Researcher: The target is a DUF995 domain-containing protein from Pandoraea.

Target sequence: MIRRITSPATAFLATGLLALSSFAHADPMHLSDIKDANGQQLSVDELRALMPGAHITNLANNGSTRRWINDTNGSLNATSDNKGGMGSGSRANQIAHATGTWSVNDNGSYCVNLEWRSLTENWCRFMFKVGDKYYGVASLANGAALATEFRIEK

Starting binder: MKTYEELKEILDEMALLLNFFAAQGPPEDSPQGKQFAEHMAKYKRLADYLEKNPSGTFEIDLS

Co-folded model of the target and the binder:
């Protein structure tokens, strides 16, 4: 009998469990991973060219998705779905809605304010391009800063 | 004034939003991790309140 089958974890888990983990759960990206992949930070001028009118998708690791459009007047309307949540029936199909604002800060970050019915959210992200993908991090000072994926379309 | 049903809808939305936060795995000592902890505390307080007060009309502070 192949010992690897009874413990696919060591060799096959490095490939199989990471593949299964990647298939079921994406491994989180960090700022250090972006830099190792030669990610390029978007400048203030690049953000100001990109973000007005952009269709934004922010994808969580569990498959839940937030979507909005950066209206050129600085406003936005967002949705957040529960596709990755552990709801049943109507909760699995629940969609939350927010109004809010967006801006590009002079420090080179993309910022939003989101007003949900139940809570208010504020955040800024420094944005990087890695190949065809965009990532945002909350801090440039910490290589362990968690990266979040953004799909940005015009 | 809010009804039990309205508070339950608020609680359900908080759960949806907190699932999104949790799925991004923010570091505990980051601004996002601290915001997540604050929202979790509000969620738990409302959930405990509704469990102990299962109907009616309420004046509560959700902050």
């Amino acid at each position: 009998m192949i010992r690897r089958i009874t413990s696919p974890a060591t060799a096959f888990l490095a490939t199989g469990l990471l593949a299964l983990s990647s298939f079921a759960h994406a491994d989180p990206m960090h700022l250090s991973d972006i830099k190792d992949a030669n990610g390029q930070q978007l400048s203030v001028d690049e953000l100001r060219a990109l973000m007005p009118g952009a269709h934004i998708t922010n994808l969580a690791n569990n498959g839940s998705t937030r979507r909005w459009i950066n209206d050129t007047n600085g406003s936005l309307n967002a949705t957040s779905d529960n596709k990755g949540g552990m709801g049943s029936g109507s909760r699995a199909n629940q969609i939350a809605h927010a109004t809010g604002t967006w801006s590009v800060n002079d420090n080179g970050s993309y910022c939003v304010n989101l007003e949900w019915r139940s809570l208010t959210e504020n955040w800024c992200r420094f944005m990087f391009k890695v190949g065809d993908k965009y990532y945002g991090v909350a801090s440039l000072a910490n290589g362990a800063a968690l990266a979040t994926e953004f799909r940005i379309e015009k | 004034m809010k009804t039990y049903e309205e508070l339950k809808e608020i609680l359900d939305e908080m759960a949806l939003l907190l699932n999104f936060f949790a799925a991004q795995g923010p570091p505990e000592d980051s601004p996002q991790g601290k915001q997540f902890a604050e929202h979790m505390a509000k969620y738990k307080r409302l959930a405990d309140y509704l469990e102990k007060n299962p109907s009616g009309t309420f004046e509560i502070d959700l902050s």

All structures and effects on binding here are computed predictions, not measurements.

What does E13Q, in the binder's first helix, do?

Modeller: It gives a large predicted loss. Binder Glu13 lies against target Ala96, Arg117 and Ser118, hydrogen bonding to the backbone of the latter two and to the serine side chain. With glutamine, the binder cannot be placed reliably. The two residues are similar in shape, so the site probably depends on the charged carboxylate as a hydrogen bond acceptor.

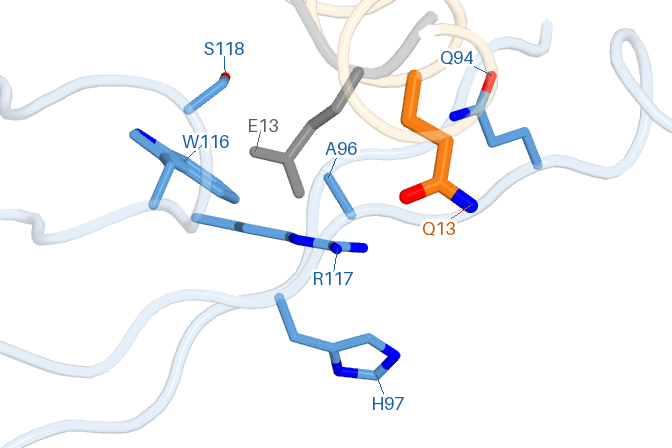
E13Q overlaid on the reference pose, with the old side chain gray, the new one orange, and target residues including Ala96, Arg117 and Ser118 blue. These views use one predicted model apiece and draw its polar contacts as dashes; the text counts only contacts that most of the models share.

Researcher: And L16M, a turn further along?

Modeller: Predicted binding is essentially unchanged, so the starting design remains the reference. Methionine keeps leucine's contacts with target Asp81, Asn82, Gln94 and Ala96 but drops Ser80 and Ile95. Elsewhere, binder Leu18 and Gln24 pick up contacts while Glu13 loses some packing, which may balance out.

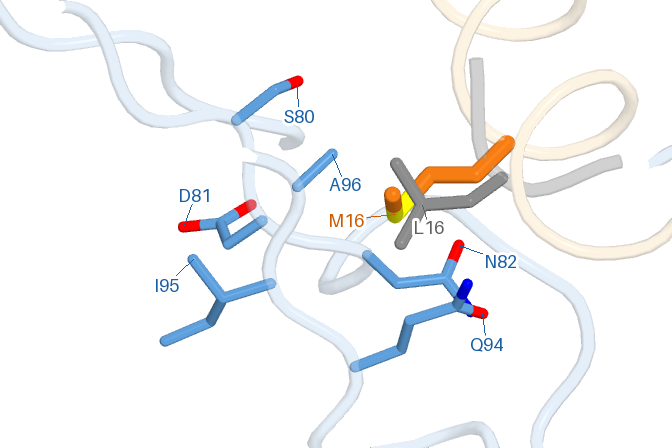
L16M beside target Ser80 to Asn82 and Gln94 to Ala96.

Researcher: How does L17Y fare?

Modeller: The predicted loss is large. Binder Leu17 rests against target Trp116 and Leu119, a hydrophobic patch on the strands, and the tyrosine variant has no dependable pose. Its longer ring and polar hydroxyl may not fit there.

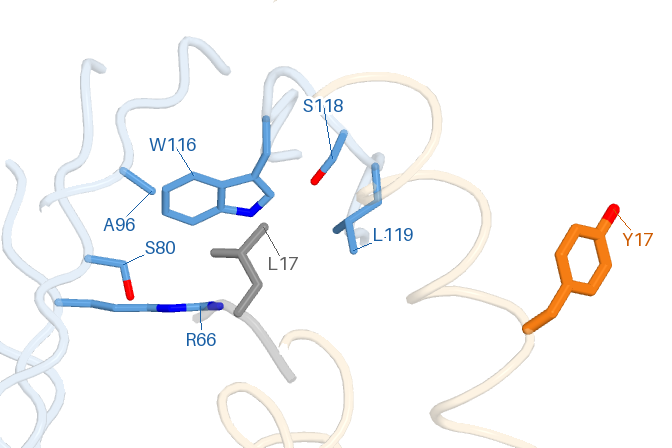
L17Y superimposed on the reference pose, near target Trp116 and Leu119.

Researcher: What about F20W/Y49F, one mutation in each helix?

Modeller: That is a predicted gain, and the pair becomes the reference. Binder Trp20 covers the same target residues as phenylalanine did: Asn58, Ala60, Ser64, Thr65 and Arg66. Binder Gln24 also gains a hydrogen bond to target Arg125. Position 49 makes no lasting target contact in either form, so the broader ring at 20 is a plausible cause, but the trial does not separate the mutations.

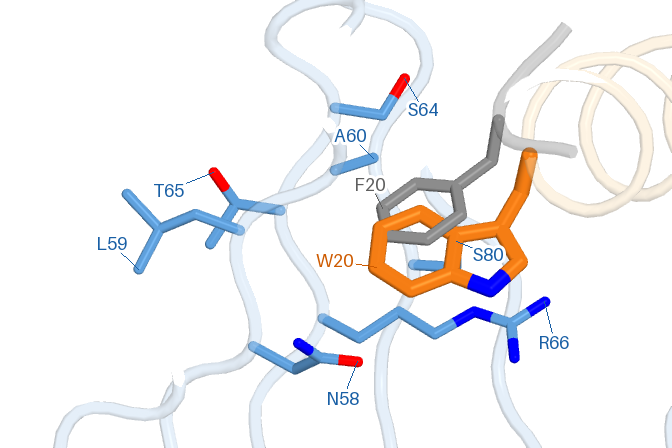
F20W against target Asn58, Ala60 and Ser64 to Arg66.

Researcher: What happens with L16M/Q24Y on that reference?

Modeller: A large predicted loss follows, with no trustworthy pose. In the reference, binder Leu16 fills the site around target Asn82 and Ala96, and binder Gln24 bonds to target Arg125. L16M alone made little difference in the starting design, so suspicion falls on the bulky tyrosine, though the combination could be responsible.

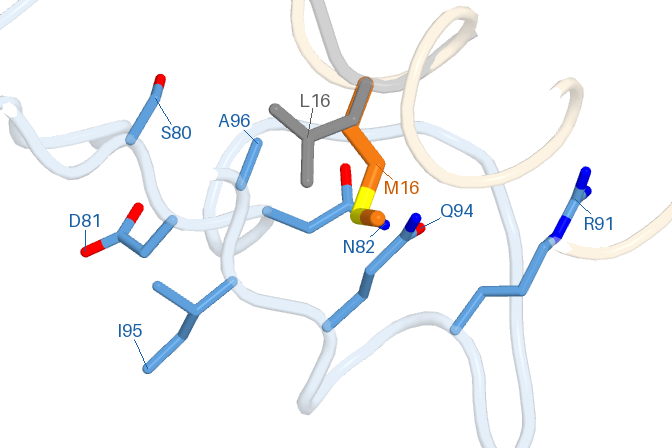
L16M laid onto the reference pose, among target Ser80, Asn82, Gln94 and Ala96.

Researcher: And I10F/A15L, both in the first helix?

Modeller: They produce a large predicted loss. Binder Ile10 contacts target Arg117 and Ser118, while binder Ala15 only grazes target Arg91. Both replacements add bulk beside target loops and might crowd them, but the variant's placement is too uncertain to show this, and neither mutation can be singled out.

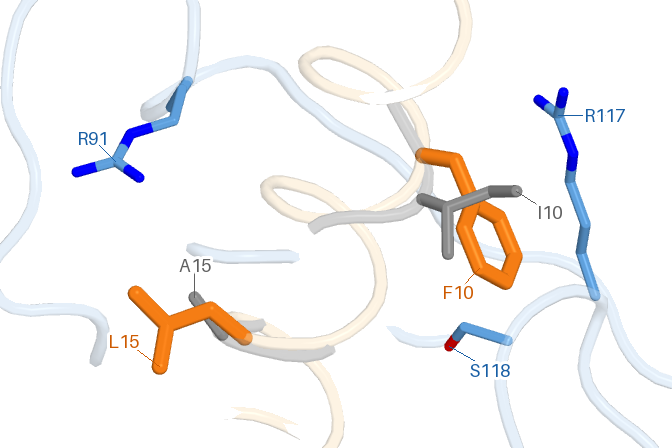
I10F/A15L overlaid on the reference pose, with target Arg91, Arg117 and Ser118.

Researcher: What does I10E/L17N give?

Modeller: It too gives a large predicted loss, and no reliable complex. The binder's isoleucine and leucine supply nonpolar surface against the target stretch from Trp116 to Leu119. Glutamate and asparagine are costly to shield from water without bonding partners, a likely explanation, although their separate shares are unknown.

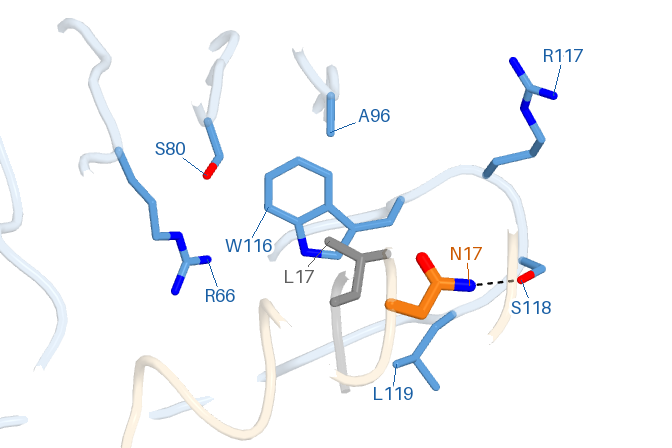
L17N with target Arg66, Ala96, Trp116 and Leu119.

Researcher: How about F21Q, in the first helix?

Modeller: This brings a predicted gain, so the reference now carries F20W/F21Q/Y49F. Binder Phe21 leaned against target Glu121, whereas glutamine hydrogen bonds to it. Binder Gln35 also gains a hydrogen bond to target Asn122. An amide can donate a hydrogen bond to a carboxylate, which probably makes it a better neighbor than a nonpolar ring.

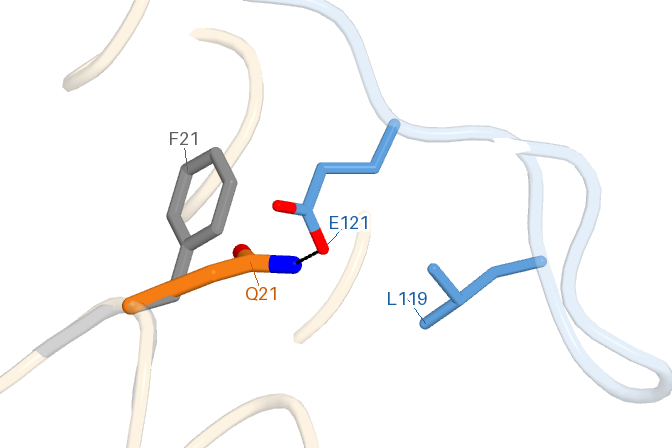
F21Q next to target Leu119 and Glu121.

Researcher: What is the effect of W20E?

Modeller: A large predicted loss. Glutamate keeps contact with target Ala60 but leaves Asn58 and Ser64 to Arg66, bonding instead to the loop backbone at Asn61 and Asn62. The binder shifts, and its Glu13 trades a backbone bond with target Arg117 for a salt bridge. The new polar contacts apparently cannot replace a broad ring lying across the strands.

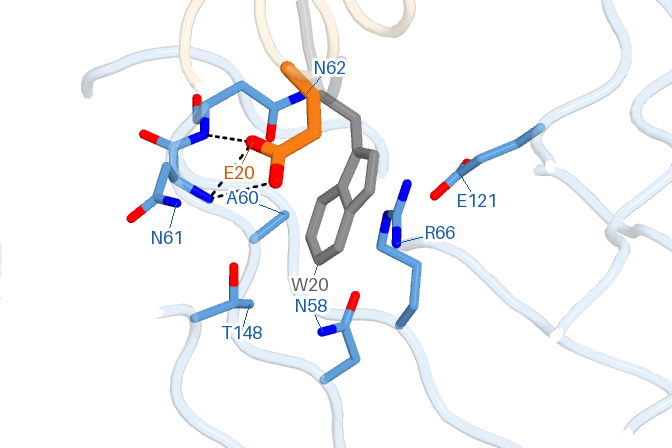
W20E near target Ala60, Asn61, Asn62 and Arg66.

Researcher: And M14F/H39F, spanning both helices?

Modeller: The pair shows a large predicted loss and cannot be positioned with confidence. Binder Met14 touches target Ser118, while binder His39 meets target Leu119 and hydrogen bonds to the backbone of Thr120. A phenylalanine side chain cannot make that bond at 39, and is less flexible than methionine at 14. Either could matter.

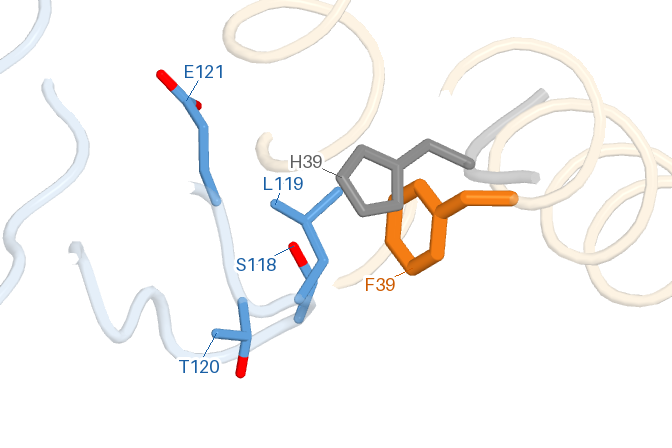
H39F superimposed on the reference pose, beside target Ser118 to Glu121.

Researcher: What about Q24L, at the end of the first helix?

Modeller: It comes out as a predicted loss. In this reference, binder Gln24 only brushes target Ala60, Arg125, Leu146 and Thr148, and leucine brushes all but Ala60. Such light contacts explain little, though a polar side chain may be better suited beside the arginine.

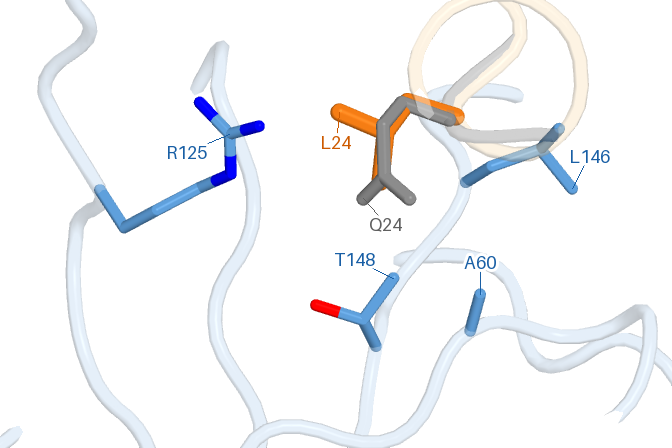
Q24L with target Ala60, Arg125, Leu146 and Thr148.

Researcher: And Q24E at the same position?

Modeller: Predicted binding stays about level, and the reference keeps glutamine. Glutamate turns those glancing contacts into a salt bridge with target Arg125. Salt bridges at an interface's edge compete with water, which may be why this one adds no evident benefit.

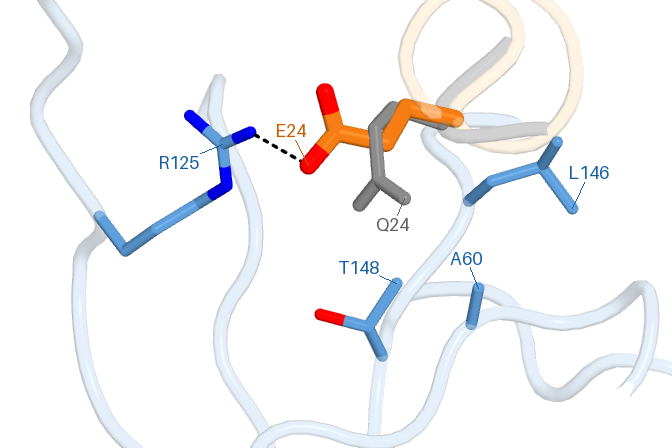
Q24E beside target Arg125, Leu146 and Thr148.

Researcher: How does K42R, in the second helix, compare?

Modeller: There is no appreciable predicted change, so it is not carried forward. Binder Lys42 hydrogen bonds to the backbone of target Ser118. Arginine holds no consistent contact, and the pose shifts, suggesting that the lysine's bond is dispensable.

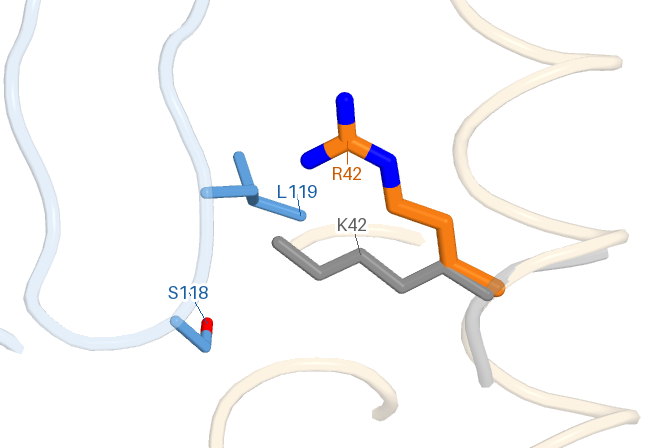
K42R near target Ser118 and Leu119.

Researcher: What does W20K do?

Modeller: It causes a large predicted loss. The ring spanning target Asn58, Ala60 and Ser64 to Arg66 is gone, and no credible pose emerges. Repulsion from Arg66 could contribute, but glutamate also fares badly here, so missing aromatic packing is the simpler inference.

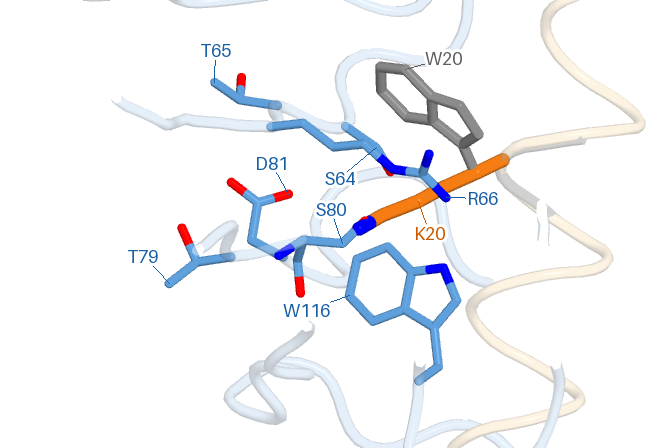
W20K laid onto the reference pose, with target Ser64, Thr65, Arg66 and Ser80.

Researcher: And Q32Y, in the second helix?

Modeller: The prediction is about even, leaving the reference as it is. Binder Gln32 skims target Trp123, Cys124 and Arg125, whereas tyrosine settles against Trp123 and hydrogen bonds to Glu121. Binder Trp20 and Gln24 gain hydrogen bonds too. The contacts do not explain why these additions bring no advantage.

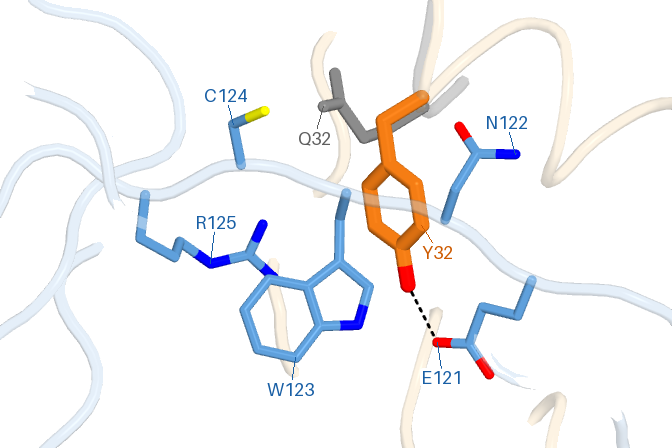
Q32Y alongside target Glu121 to Arg125.

Researcher: What does L17Y do in the current reference?

Modeller: Again the result is a large predicted loss, this time with a pose to inspect. Tyrosine retains target Trp116 and Leu119, adds Ala96, and makes a backbone hydrogen bond with Arg66. But the binder moves, and its Glu13 loses its bonds to the backbone of target Arg117 and Ser118. Making room for the ring seems to disturb an anchor one helical turn away.

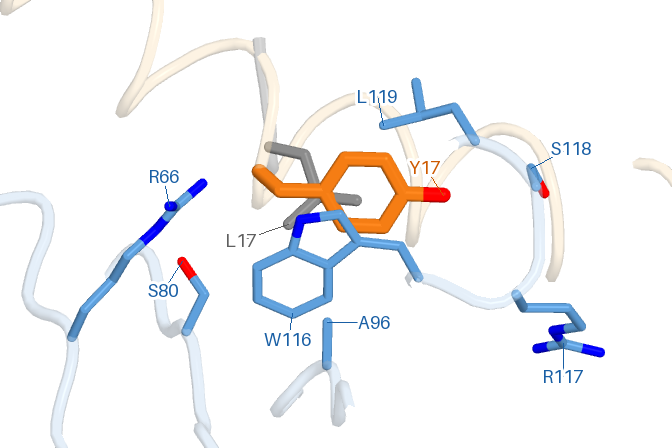
L17Y with the old binder laid onto the new pose, near target Arg66, Ala96, Trp116 and Leu119.

Researcher: How does Q24W turn out?

Modeller: As a large predicted loss. Where glutamine made only light contact, tryptophan presses against target Arg125 and Ala138. That extra packing does not itself explain the loss, but the variants at this position together suggest a preference for a polar side chain of moderate size.

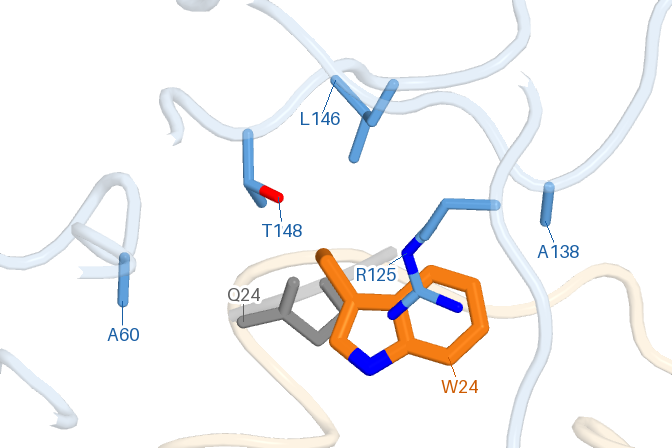
Q24W among target Arg125, Ala138, Leu146 and Thr148.

Researcher: And M14F/L16M?

Modeller: Together they give a large predicted loss. Binder Phe14 reaches target Leu119 as well as Ser118, while binder Met16 lacks leucine's contact with target Ser80. The pose shifts, and binder Glu13 again loses its bonds to the target backbone. Since L16M alone was tolerated earlier, the ring at 14 is the likelier cause, but no trial isolates it.

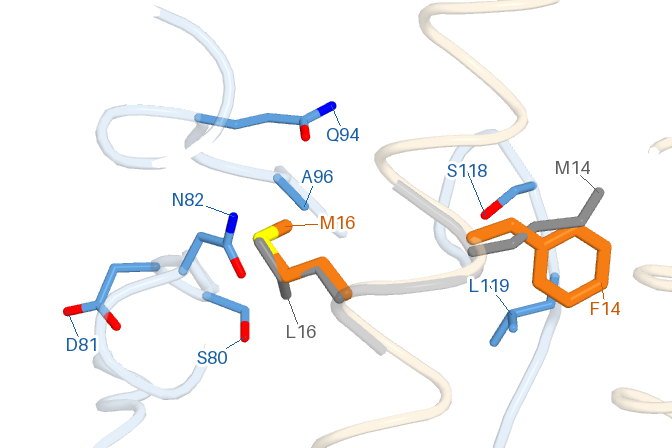
M14F/L16M with the old binder laid onto the new pose, beside target Ser80, Ala96, Ser118 and Leu119.

Researcher: Which design is best overall?

Modeller: The one carrying F20W/F21Q/Y49F. It shows a large predicted gain over the start, and its interface is modelled with confidence.

Final binder: MKTYEELKEILDEMALLLNWQAAQGPPEDSPQGKQFAEHMAKYKRLADFLEKNPSGTFEIDLS

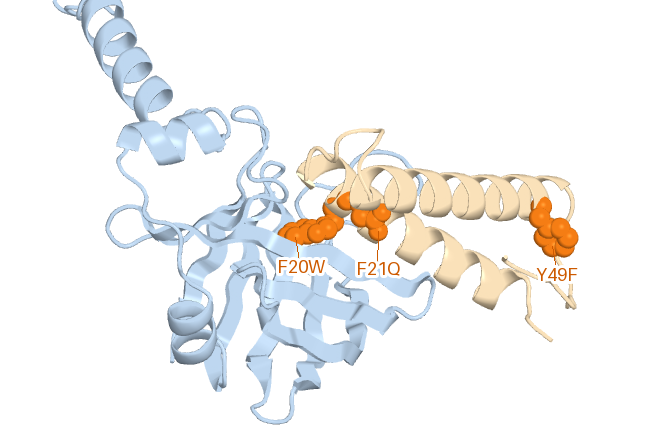
The final complex, with the target pale blue, the binder pale orange and the F20W/F21Q/Y49F side chains as orange spheres.

Researcher: What does this target want from a binder?

Modeller: The predictions favor a first helix that presents glutamate at 13 to the backbone of target Arg117 and Ser118, leucine at 17 to target Trp116 and Leu119, and a broad aromatic at 20 to the strands around target Ala60 and Arg66. Binder position 16 takes leucine or, as a lone change, methionine. Further along, polar residues are favored: glutamine at 21 for target Glu121, and glutamine or glutamate at 24 near target Arg125.

Around that core, binder Glu9 and Asp12 form salt bridges with target Arg117 and Arg91, respectively. Binder Ile10 and Met14 sit against target Ser118, and Gln35 and His39 of the second helix engage the target strand from Leu119 to Asn122. None of these is varied alone, so their individual importance is uncertain.

The predictions disfavor neutralizing position 13, tyrosine at 17, either charge at 20, and hydrophobic or bulky residues at 24. Both pairs containing phenylalanine at 14 also lose heavily. Extra contacts alone do not ensure a predicted gain, and the favored designs keep the helix seated with Glu13 bonded to the target backbone.